Nanobody variants against the YjbR protein

The target is the YjbR protein from Pseudonocardiaceae, and the sequence used here may be one domain of it: MSPPTPHSGSSGQGLEELLEELRRRKWVLHLFGGREAPEIYAAVHRWPTCADVIILRDEHRASAYRVPTFPGTDVFHPRVVTWQYHATPVWTLRAVLTLAEPGTPGAPLQALRPQPDCRIPAELRRDVTIRPTGTPTEGDDGGGPPACA

The starting binder is a nanobody of 125 residues: EVQLVESGGGLVQPGGSLTLSCAASGFLQRLAVRAWYRQAPGKKRELVAGINFLGNTKYMDSVKGRFTISRDNAKNSVYLQMNSLRAEDTAVYYCATLYTWDTDVKPDESDYSLWGQGTLVTVSS

A model of the two together, with the target as the first chain:
């Protein structure tokens, strides 16, 4: 089912505005494939027991998912996800930005096999550039709810 | 592989105009701060103009009103329209790219990830 068409106007919902929303929410940018010529643009938002990940591969391909985390979890090679979505960059960004917070009504509770596009190839992971926001990290080291399943 | 391909430099008389262009490949150029720097012989490289991924622009004071930076995301290109050129605009002009969320259009020069080879602009009678 297609999402509604955004209203055209000066405050459009284009790719740049959706990426700005990731920045405002303090998602952390990961660039794979080299500092000068990155091939994959990924971003991560961490919750106490899971992480939300979006991967932008090209103009037509993006993937987003929620992965349960524990110490040592590789969020770019998940073994299980509780939610995933695979579409164009704009639709995938809209989907992940509207995903319910873990532990709230509507949060996904499934255990799913990750699609192959939830994985960053090993050859691209040798050259990682991480660009946090310009704001201090908000700590969340208290006792959180159980895992995001 | 992404490379920056600059063009549009040349010899022009004072008061003339030139358009510099800088093309890159790849979808991710839409997510970048793009900038033009210049360096005259014996001088430091200096920022001329920058444009961030939201389209916000910044100019050095001496070029305001004469130069315009723009971007075309469909062509992964950034342009510098230079009007009312003066002798002091003579320099090698460099295109630069920084992949970042940061909305600042004037990051430190050392933060830029990719630089072009430069294109010479000479303003002379």
């Amino acid at each position: 089912m297609s999402p509604p068409t955004p209203h055209s106007g000066s405050s459009g919902q284009g790719l740049e505005e959706l990426l700005e929303e990731l920045r405002r929410r303090k998602w952390v940018l990961h660039l794979f494939g080299g500092r000068e010529a990155p091939e994959i643009y990924a971003a991560v938002h961490r919750w106490p027991t899971c992480a939300d990940v979006i991967i932008l591969r090209d103009e037509h391909r993006a993937s987003a998912y929620r992965v349960p985390t524990f110490p040592g979890t590789d969020v770019f090679h998940p073994r299980v996800v509780t939610w995933q979505y695979h579409a164009t960059p704009v639709w995938t960004l809209r989907a992940v930005l509207t995903l319910a917070e873990p532990g709230t009504p509507g949060a996904p509770l499934q255990a799913l096999r990750p699609q192959p596009d939830c994985r960053i190839p090993a050859e691209l992971r040798r050259d990682v550039t991480i660009r946090p926001t310009g704001t201090p990290t908000e700590g969340d080291d208290g006792g959180g709810p159980p895992a995001c399943a | 592989e992404v490379q920056l391909v600059e063009s549009g430099g040349g010899l022009v008389q004072p008061g003339g105009s030139l358009t510099l262009s800088c093309a890159a490949s790849g979808f991710l150029q839409r997510l970048a701060v793009r900038a033009w720097y210049r360096q005259a012989p014996g001088k430091k490289r200096e920022l001329v103009a920058g444009i961030n991924f939201l389209g916000n622009t910044k100019y050095m004071d001496s070029v305001k009103g004469r130069f315009t930076i723009s971007r075309d995301n469909a062509k992964n290109s950034v342009y510098l329209q230079m009007n009312s050129l003066r002798a002091e605009d003579t320099a090698v002009y460099y295109c630069a790219t920084l992949y970042t969320w940061d909305t600042d259009v004037k990051p430190d020069e050392s933060d830029y990830s990719l630089w072009g080879q430069g294109t010479l602009v000479t303003v002379s009678s």

The site on the target includes a helical face bearing L15, E16, L19, E20, L22 and R23, strand residues such as L29, L31 and Y41, and a loop running from R35 to P38. It mixes greasy surface with charged side chains. Numbering is sequential along each chain and follows no antibody scheme. All structures and binding outcomes here are computed, and none is measured.

Each step makes one or more swaps in the binder and compares the result with the reference, meaning the best design so far. The starting nanobody is the first reference.

Q: Does L28Y/S113R confer improved recognition of the target?

A: No, predicted recognition worsens. In CDR1, the binder's L28 lies against target P38, E39, I40 and Y41, whereas tyrosine keeps only Y41. In CDR3, the new R113 still touches target R35, as serine does, but brings two positive charges together. Either swap could be costly, and this step cannot separate them. Neither is kept.

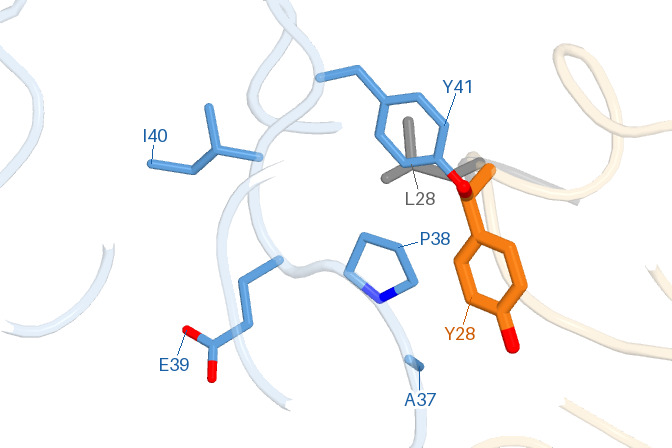
L28Y beside target A37, P38, E39, I40 and Y41, with the old side chain in gray, the new one in orange and target residues in blue. In every panel, a dashed line is a polar contact in that particular model; the text goes by what most predictions agree on, which may be fewer bonds.

Q: Does the L28F variant outperform the reference at binding?

A: Yes, it is predicted to outperform. Phenylalanine retains the leucine's contacts with target P38 through Y41 and also reaches L56 and R57. Elsewhere, binder L54 gains contact with target E17, and binder Y112 with target L31 and R35. A larger nonpolar ring seems to fill this patch well, while tyrosine's hydroxyl may be harder to accommodate. L28F is carried forward.

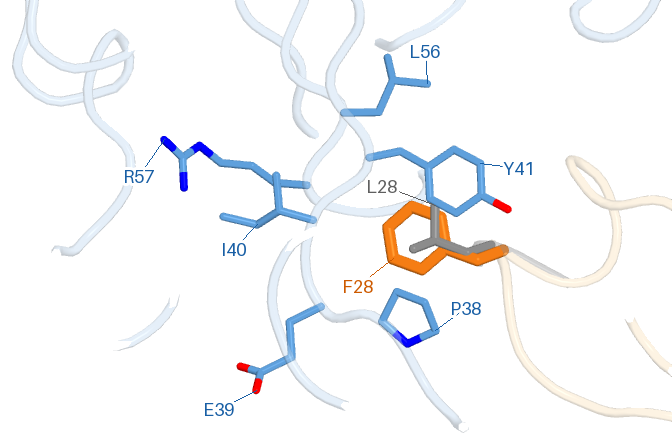
L28F with target P38, E39, I40, Y41, L56 and R57.

Q: Judge the W101I variant: does binding to the target drop?

A: Yes, predicted binding drops sharply. The binder's W101, in CDR3, spreads across target L22, R23, W27, L29 and P132, and isoleucine reaches only L22 and R23. A backbone hydrogen bond between binder S113 and target R35 also goes. Isoleucine is hydrophobic too, so the likely problem is the loss of tryptophan's broad, flat surface. W101 stays.

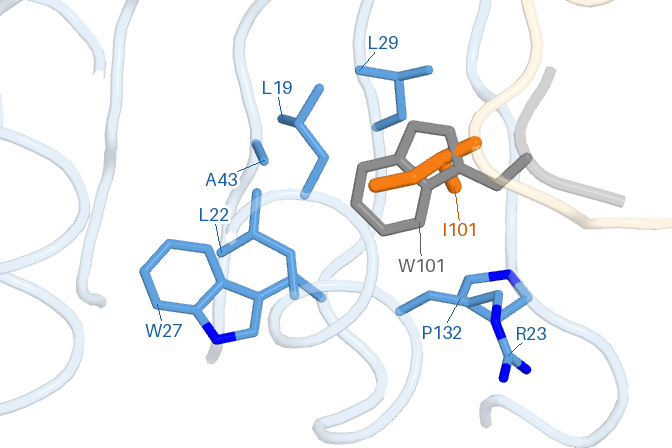
W101I among target L22, R23, W27, L29 and P132.

Q: How would you characterise the impact of D102E on the bound state?

A: The modelled bound state is stabilised. In CDR3, aspartate forms a hydrogen bond to target T133, while the longer glutamate rests against that residue. Binder T103 gains contact with target R23, and binder S113 touches target R35 and bonds to its backbone, although the recent gains at binder L54 and Y112 disappear. The extra length at the same charge may let the loop settle better. D102E joins L28F in the reference.

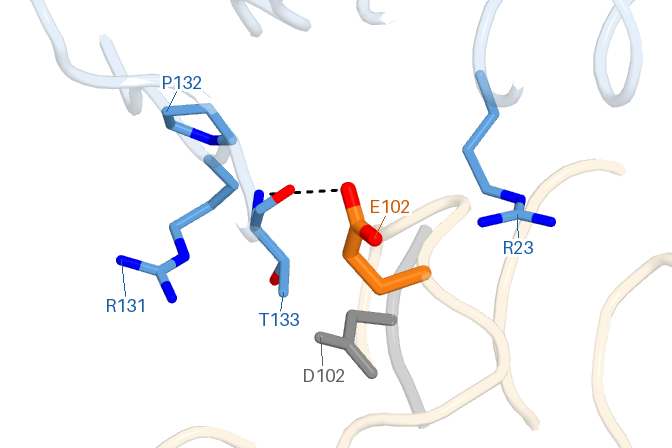
D102E near target R23, R131, P132 and T133.

Q: Does R30E/Y99H confer improved recognition of the target?

A: No, predicted recognition worsens greatly. The binder's R30, in CDR1, leans on target L15 and makes a salt bridge with E16. Glutamate holds no lasting contact, as might be expected of an acid facing another acid. In CDR3, histidine keeps the contacts of Y99 with target L31 and P38, but trades a hydrogen bond to the E36 backbone for contact and a hydrogen bond with Y41. Binder L31 loses its own backbone bond to that tyrosine. The charge reversal is a plausible cause, though it is not isolated, and both swaps are dropped.

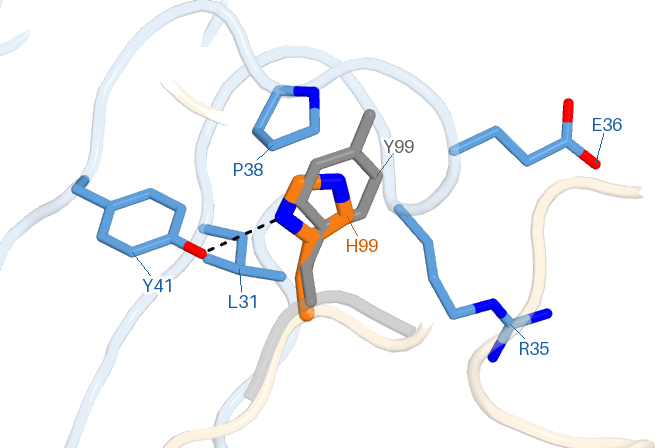
Y99H with target L31, R35, E36, P38 and Y41.

Q: Does the S113R variant outperform the reference at binding?

A: No, it is predicted to underperform. The binder's serine touches target R35 and forms a hydrogen bond to its backbone. Arginine stays in contact but loses the bond and sets like charges side by side, which probably outweighs a new contact between binder W101 and target T133. S113R is thus unfavorable alone and is discarded, although that does not clear L28Y in the first step.

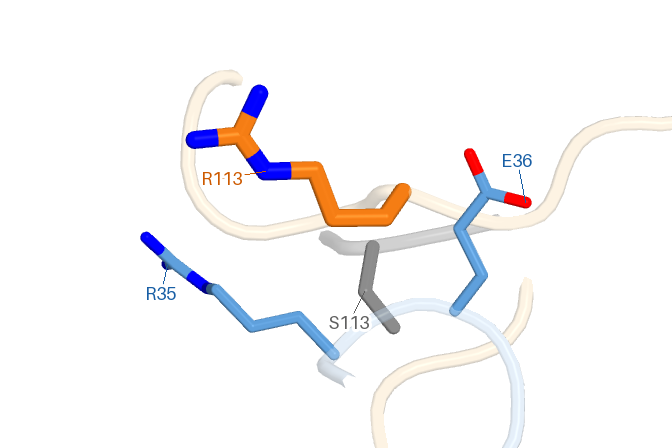
S113R next to target R35 and E36.

Q: Judge the Y99L/T100V variant: does binding to the target drop?

A: Yes, computed binding drops steeply. Leucine at binder position 99 keeps target P38 but loses target L31 and, having no hydroxyl, the bond to the E36 backbone. Binder T100 only grazes target L29 and Y41, while valine meets R131. Target Y41 gains contact with binder W101 but loses its bond to the backbone of binder L31. Removing the tyrosine may matter most, but the swaps come together, and neither is retained.

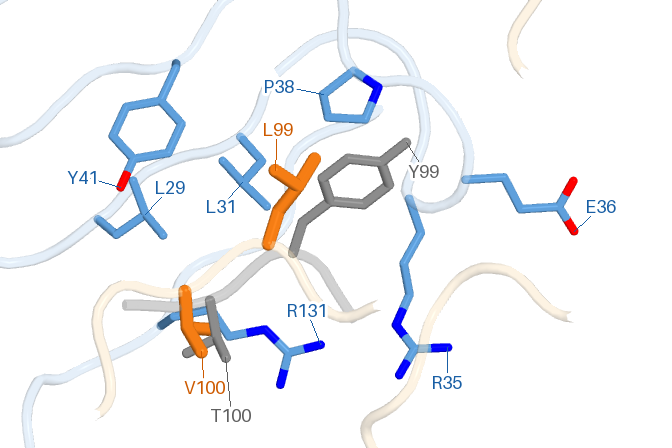
Y99L/T100V with target L29, L31, E36, P38, Y41 and R131.

Q: How would you characterise the impact of R30N/L31V on the bound state?

A: The bound state is predicted to be destabilised. Asparagine gives up the arginine's salt bridge with target E16 and its contact with L15. Valine, next along CDR1, touches target L15, L19 and Y41 just as leucine does, but the backbone bond to Y41 is gone. CDR3 contacts also shift, with binder S113 leaving target R35 and binder Y112 meeting target L31 and G34. Both replacements of R30 lose the salt bridge, which suggests that it matters, though each has a companion swap. The reference stands.

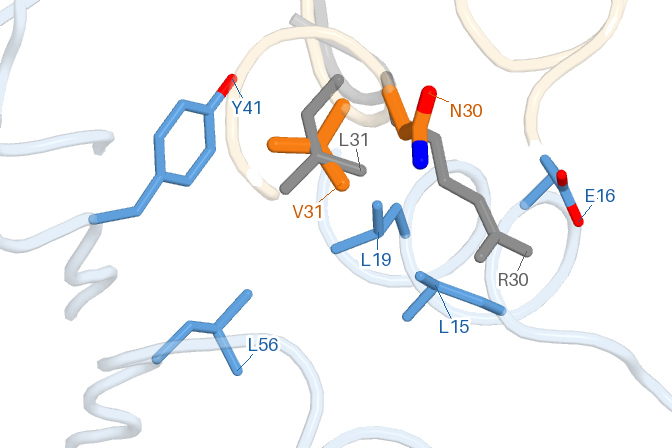
R30N/L31V facing target L15, E16, L19, Y41 and L56.

Q: Does D111E confer improved recognition of the target?

A: No; predicted recognition is essentially unaffected. This CDR3 residue bonds to target R35 through its own backbone, and glutamate does likewise. Since both backbone and charge are preserved, the added length seems to matter little. The reference keeps D111.

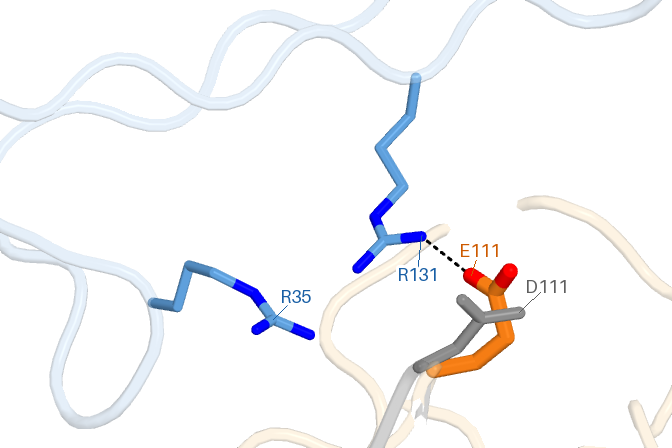
D111E near target R35 and R131.

Q: Does W101I, now made alongside E102, outperform the reference at binding?

A: No, it is predicted to underperform by a wide margin. In this reference the tryptophan contacts target L22, R23, W27, V28, L29 and A43, while isoleucine manages only R23 and Y41. Binder L31 loses its bond to target Y41, and binder S113 lets go of target R35. Once more the smaller side chain appears unable to span the patch, and it is rejected.

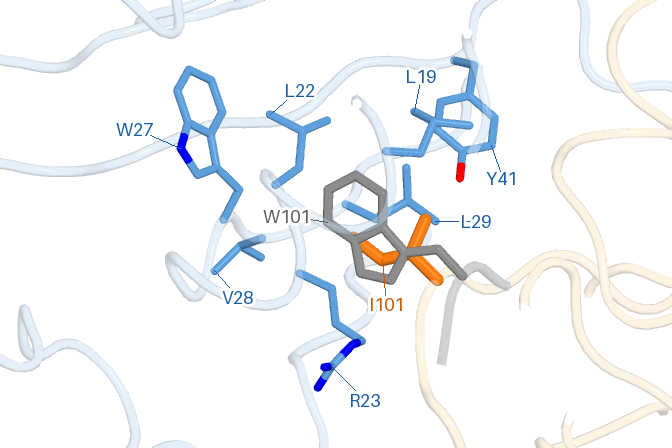
W101I with target L22, R23, W27, V28, L29 and Y41.

Q: Judge the W101P/S113T variant: does binding to the target drop?

A: Yes, modelled binding drops heavily. Proline touches only target L29 and I130, abandoning most of the tryptophan's patch, and it may also constrain the loop. Threonine reproduces the serine's contacts with target R35. Hydrogen bonds from binder L31 to target Y41 and from binder Y99 to target E36 are lost. Given the isoleucine results, W101P is the likelier cause, but neither swap goes forward.

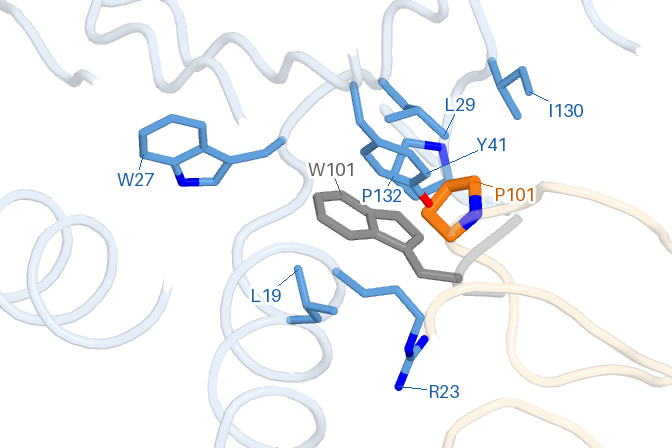
W101P among target R23, W27, L29, Y41 and I130.

Q: How would you characterise the impact of F53R/L54Y on the bound state?

A: The computed bound state is strongly destabilised. In CDR2, the binder's F53 lies along target E16, L19 and E20. Arginine loses those contacts and ends up near the positive target R23, so nearby acids do not guarantee a salt bridge. Tyrosine keeps the contacts of binder L54 with target E16 and E20 and adds hydrogen bonds to both. Among other shifts, binder framework residue N73 loses its bond to target E16. Lost packing and repulsion may outweigh the new bonds, and the pair is set aside.

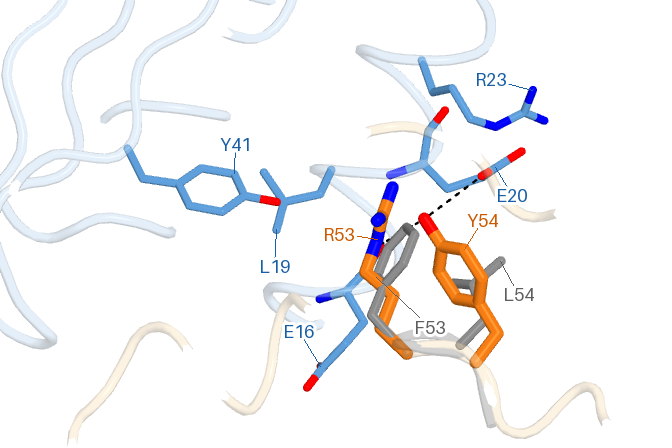
F53R/L54Y against target E16, L19, E20, R23 and Y41.

Q: Does T100W confer improved recognition of the target?

A: No, recognition is predicted to worsen. The binder's threonine only brushes target L29 and Y41, whereas tryptophan lies against R131. The contacts do not explain the decline, though a bulky ring might strain CDR3. T100 remains.

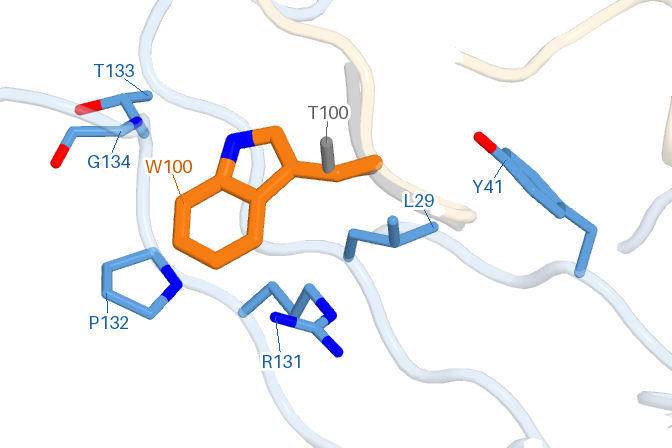
T100W with target L29, Y41 and R131 through G134.

Q: Does the L114F variant outperform the reference at binding?

A: No, it underperforms in the prediction. Both side chains make only glancing contact with target E36 from the end of CDR3. However, binder L31, Y99 and S113 lose interactions with target Y41, E36 and R35 respectively. This suggests an indirect effect, perhaps through the seating of the loop. L114 is kept.

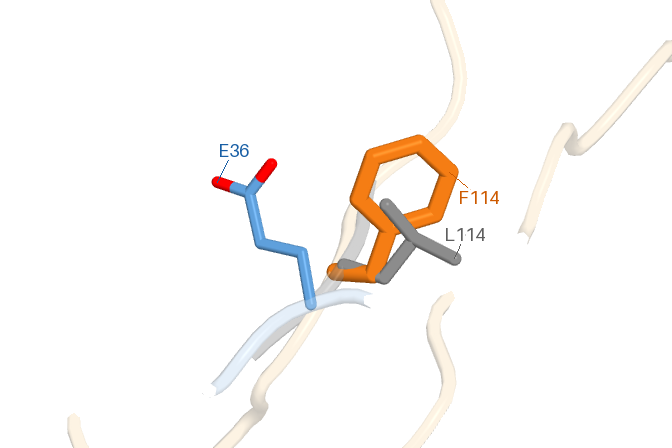
L114F beside target E36.

Q: Judge the F27I/E102Y variant: does binding to the target drop?

A: Yes, predicted binding drops a long way. In the reference, F27 in CDR1 sits against target L15, D58, E59 and P89, and binder E102 against target T133. The variant cannot be placed reliably on the target, so its contacts are unknown and neither swap can be singled out. Both are discarded.

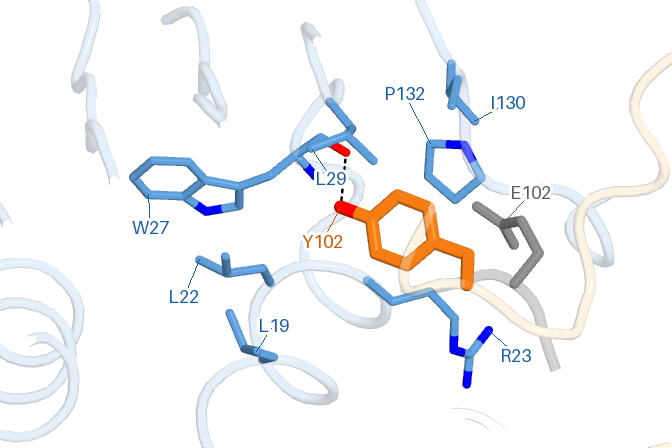
E102Y with target L22, R23, W27, L29, I130 and P132.

Q: How would you characterise the impact of E102K on the bound state?

A: The modelled bound state is destabilised. Lysine leaves target T133 to touch I130 and form a salt bridge with D140. Meanwhile, hydrogen bonds from binder L31 to target Y41 and from binder Y99 to target E36 vanish. The new ion pair apparently fails to repay losses elsewhere, and E102 stays.

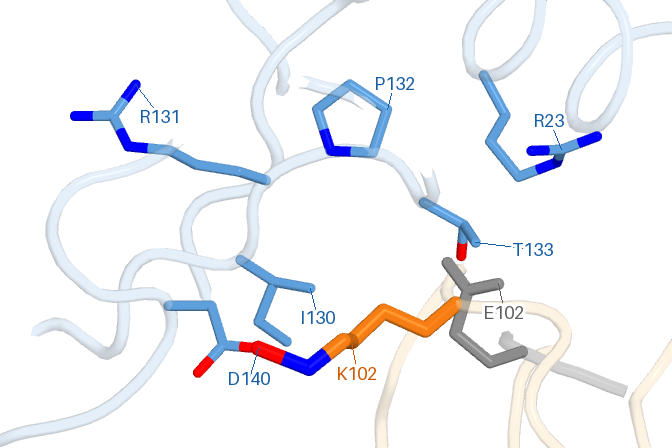
E102K near target R23, I130, T133 and D140.

Q: Does V33I/N56G confer improved recognition of the target?

A: Yes, predicted recognition improves. Neither binder position, 33 in CDR1 or 56 in CDR2, holds a lasting contact with the target before or after. Binder S113 gains contact with target E36, while binder Y99 loses its bond to that residue and binder T103 leaves target R23. These shifts do not explain the gain. Isoleucine might improve the binder's internal packing, or glycine might ease a turn, but neither is tested alone. Both are carried forward.

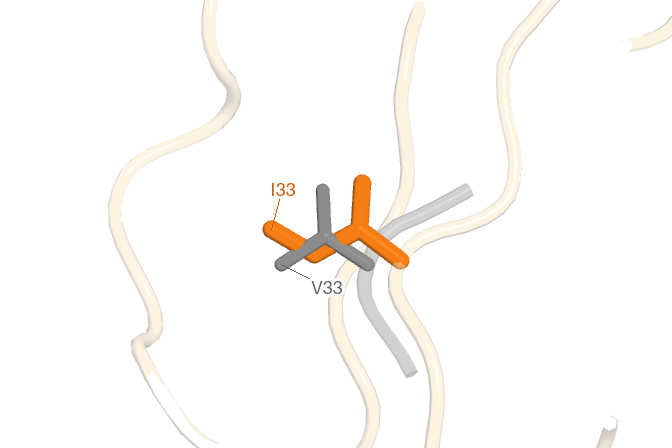
V33I, with no target residue close enough to be drawn.

The best design overall is L28F/V33I/N56G/D102E. It is predicted to bind far better than the start, and its interface is modelled with confidence.

Its sequence is: EVQLVESGGGLVQPGGSLTLSCAASGFFQRLAIRAWYRQAPGKKRELVAGINFLGGTKYMDSVKGRFTISRDNAKNSVYLQMNSLRAEDTAVYYCATLYTWETDVKPDESDYSLWGQGTLVTVSS

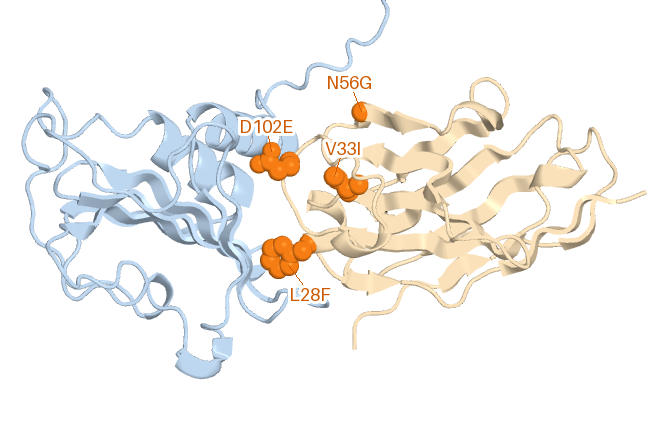
The whole final complex, with the target in pale blue, the binder in pale orange and side chains that differ from the start as orange spheres.

Against this target, the predictions favor large aromatic side chains on two patches. Binder W101 covers target L22, R23, W27, L29 and A43, and every variant that replaces it fares far worse. Binder F28 spans target P38 through Y41 along with L56 and R57, and does better than leucine.

Around these, the favored design sets binder R30 against target E16, binder L31 and Y99 against target Y41, binder F27 against target L15, and binder F53 and L54 along target E16 and E20. That points to a positive charge at 30 and aromatic or nonpolar side chains at the others, although the evidence comes from paired swaps. In CDR3, glutamate is the best residue tried at 102, a small hydroxyl side chain suits 113, and either acid serves at 111. I33 and G56 are favored as a pair despite making no steady contact.

The predictions argue against shrinking the aromatic contacts, placing positive charge beside target R35 or R23, and adding bulk at binder positions 100 or 114. A new hydrogen bond or salt bridge is not enough to improve predicted binding when established contacts are lost along with it.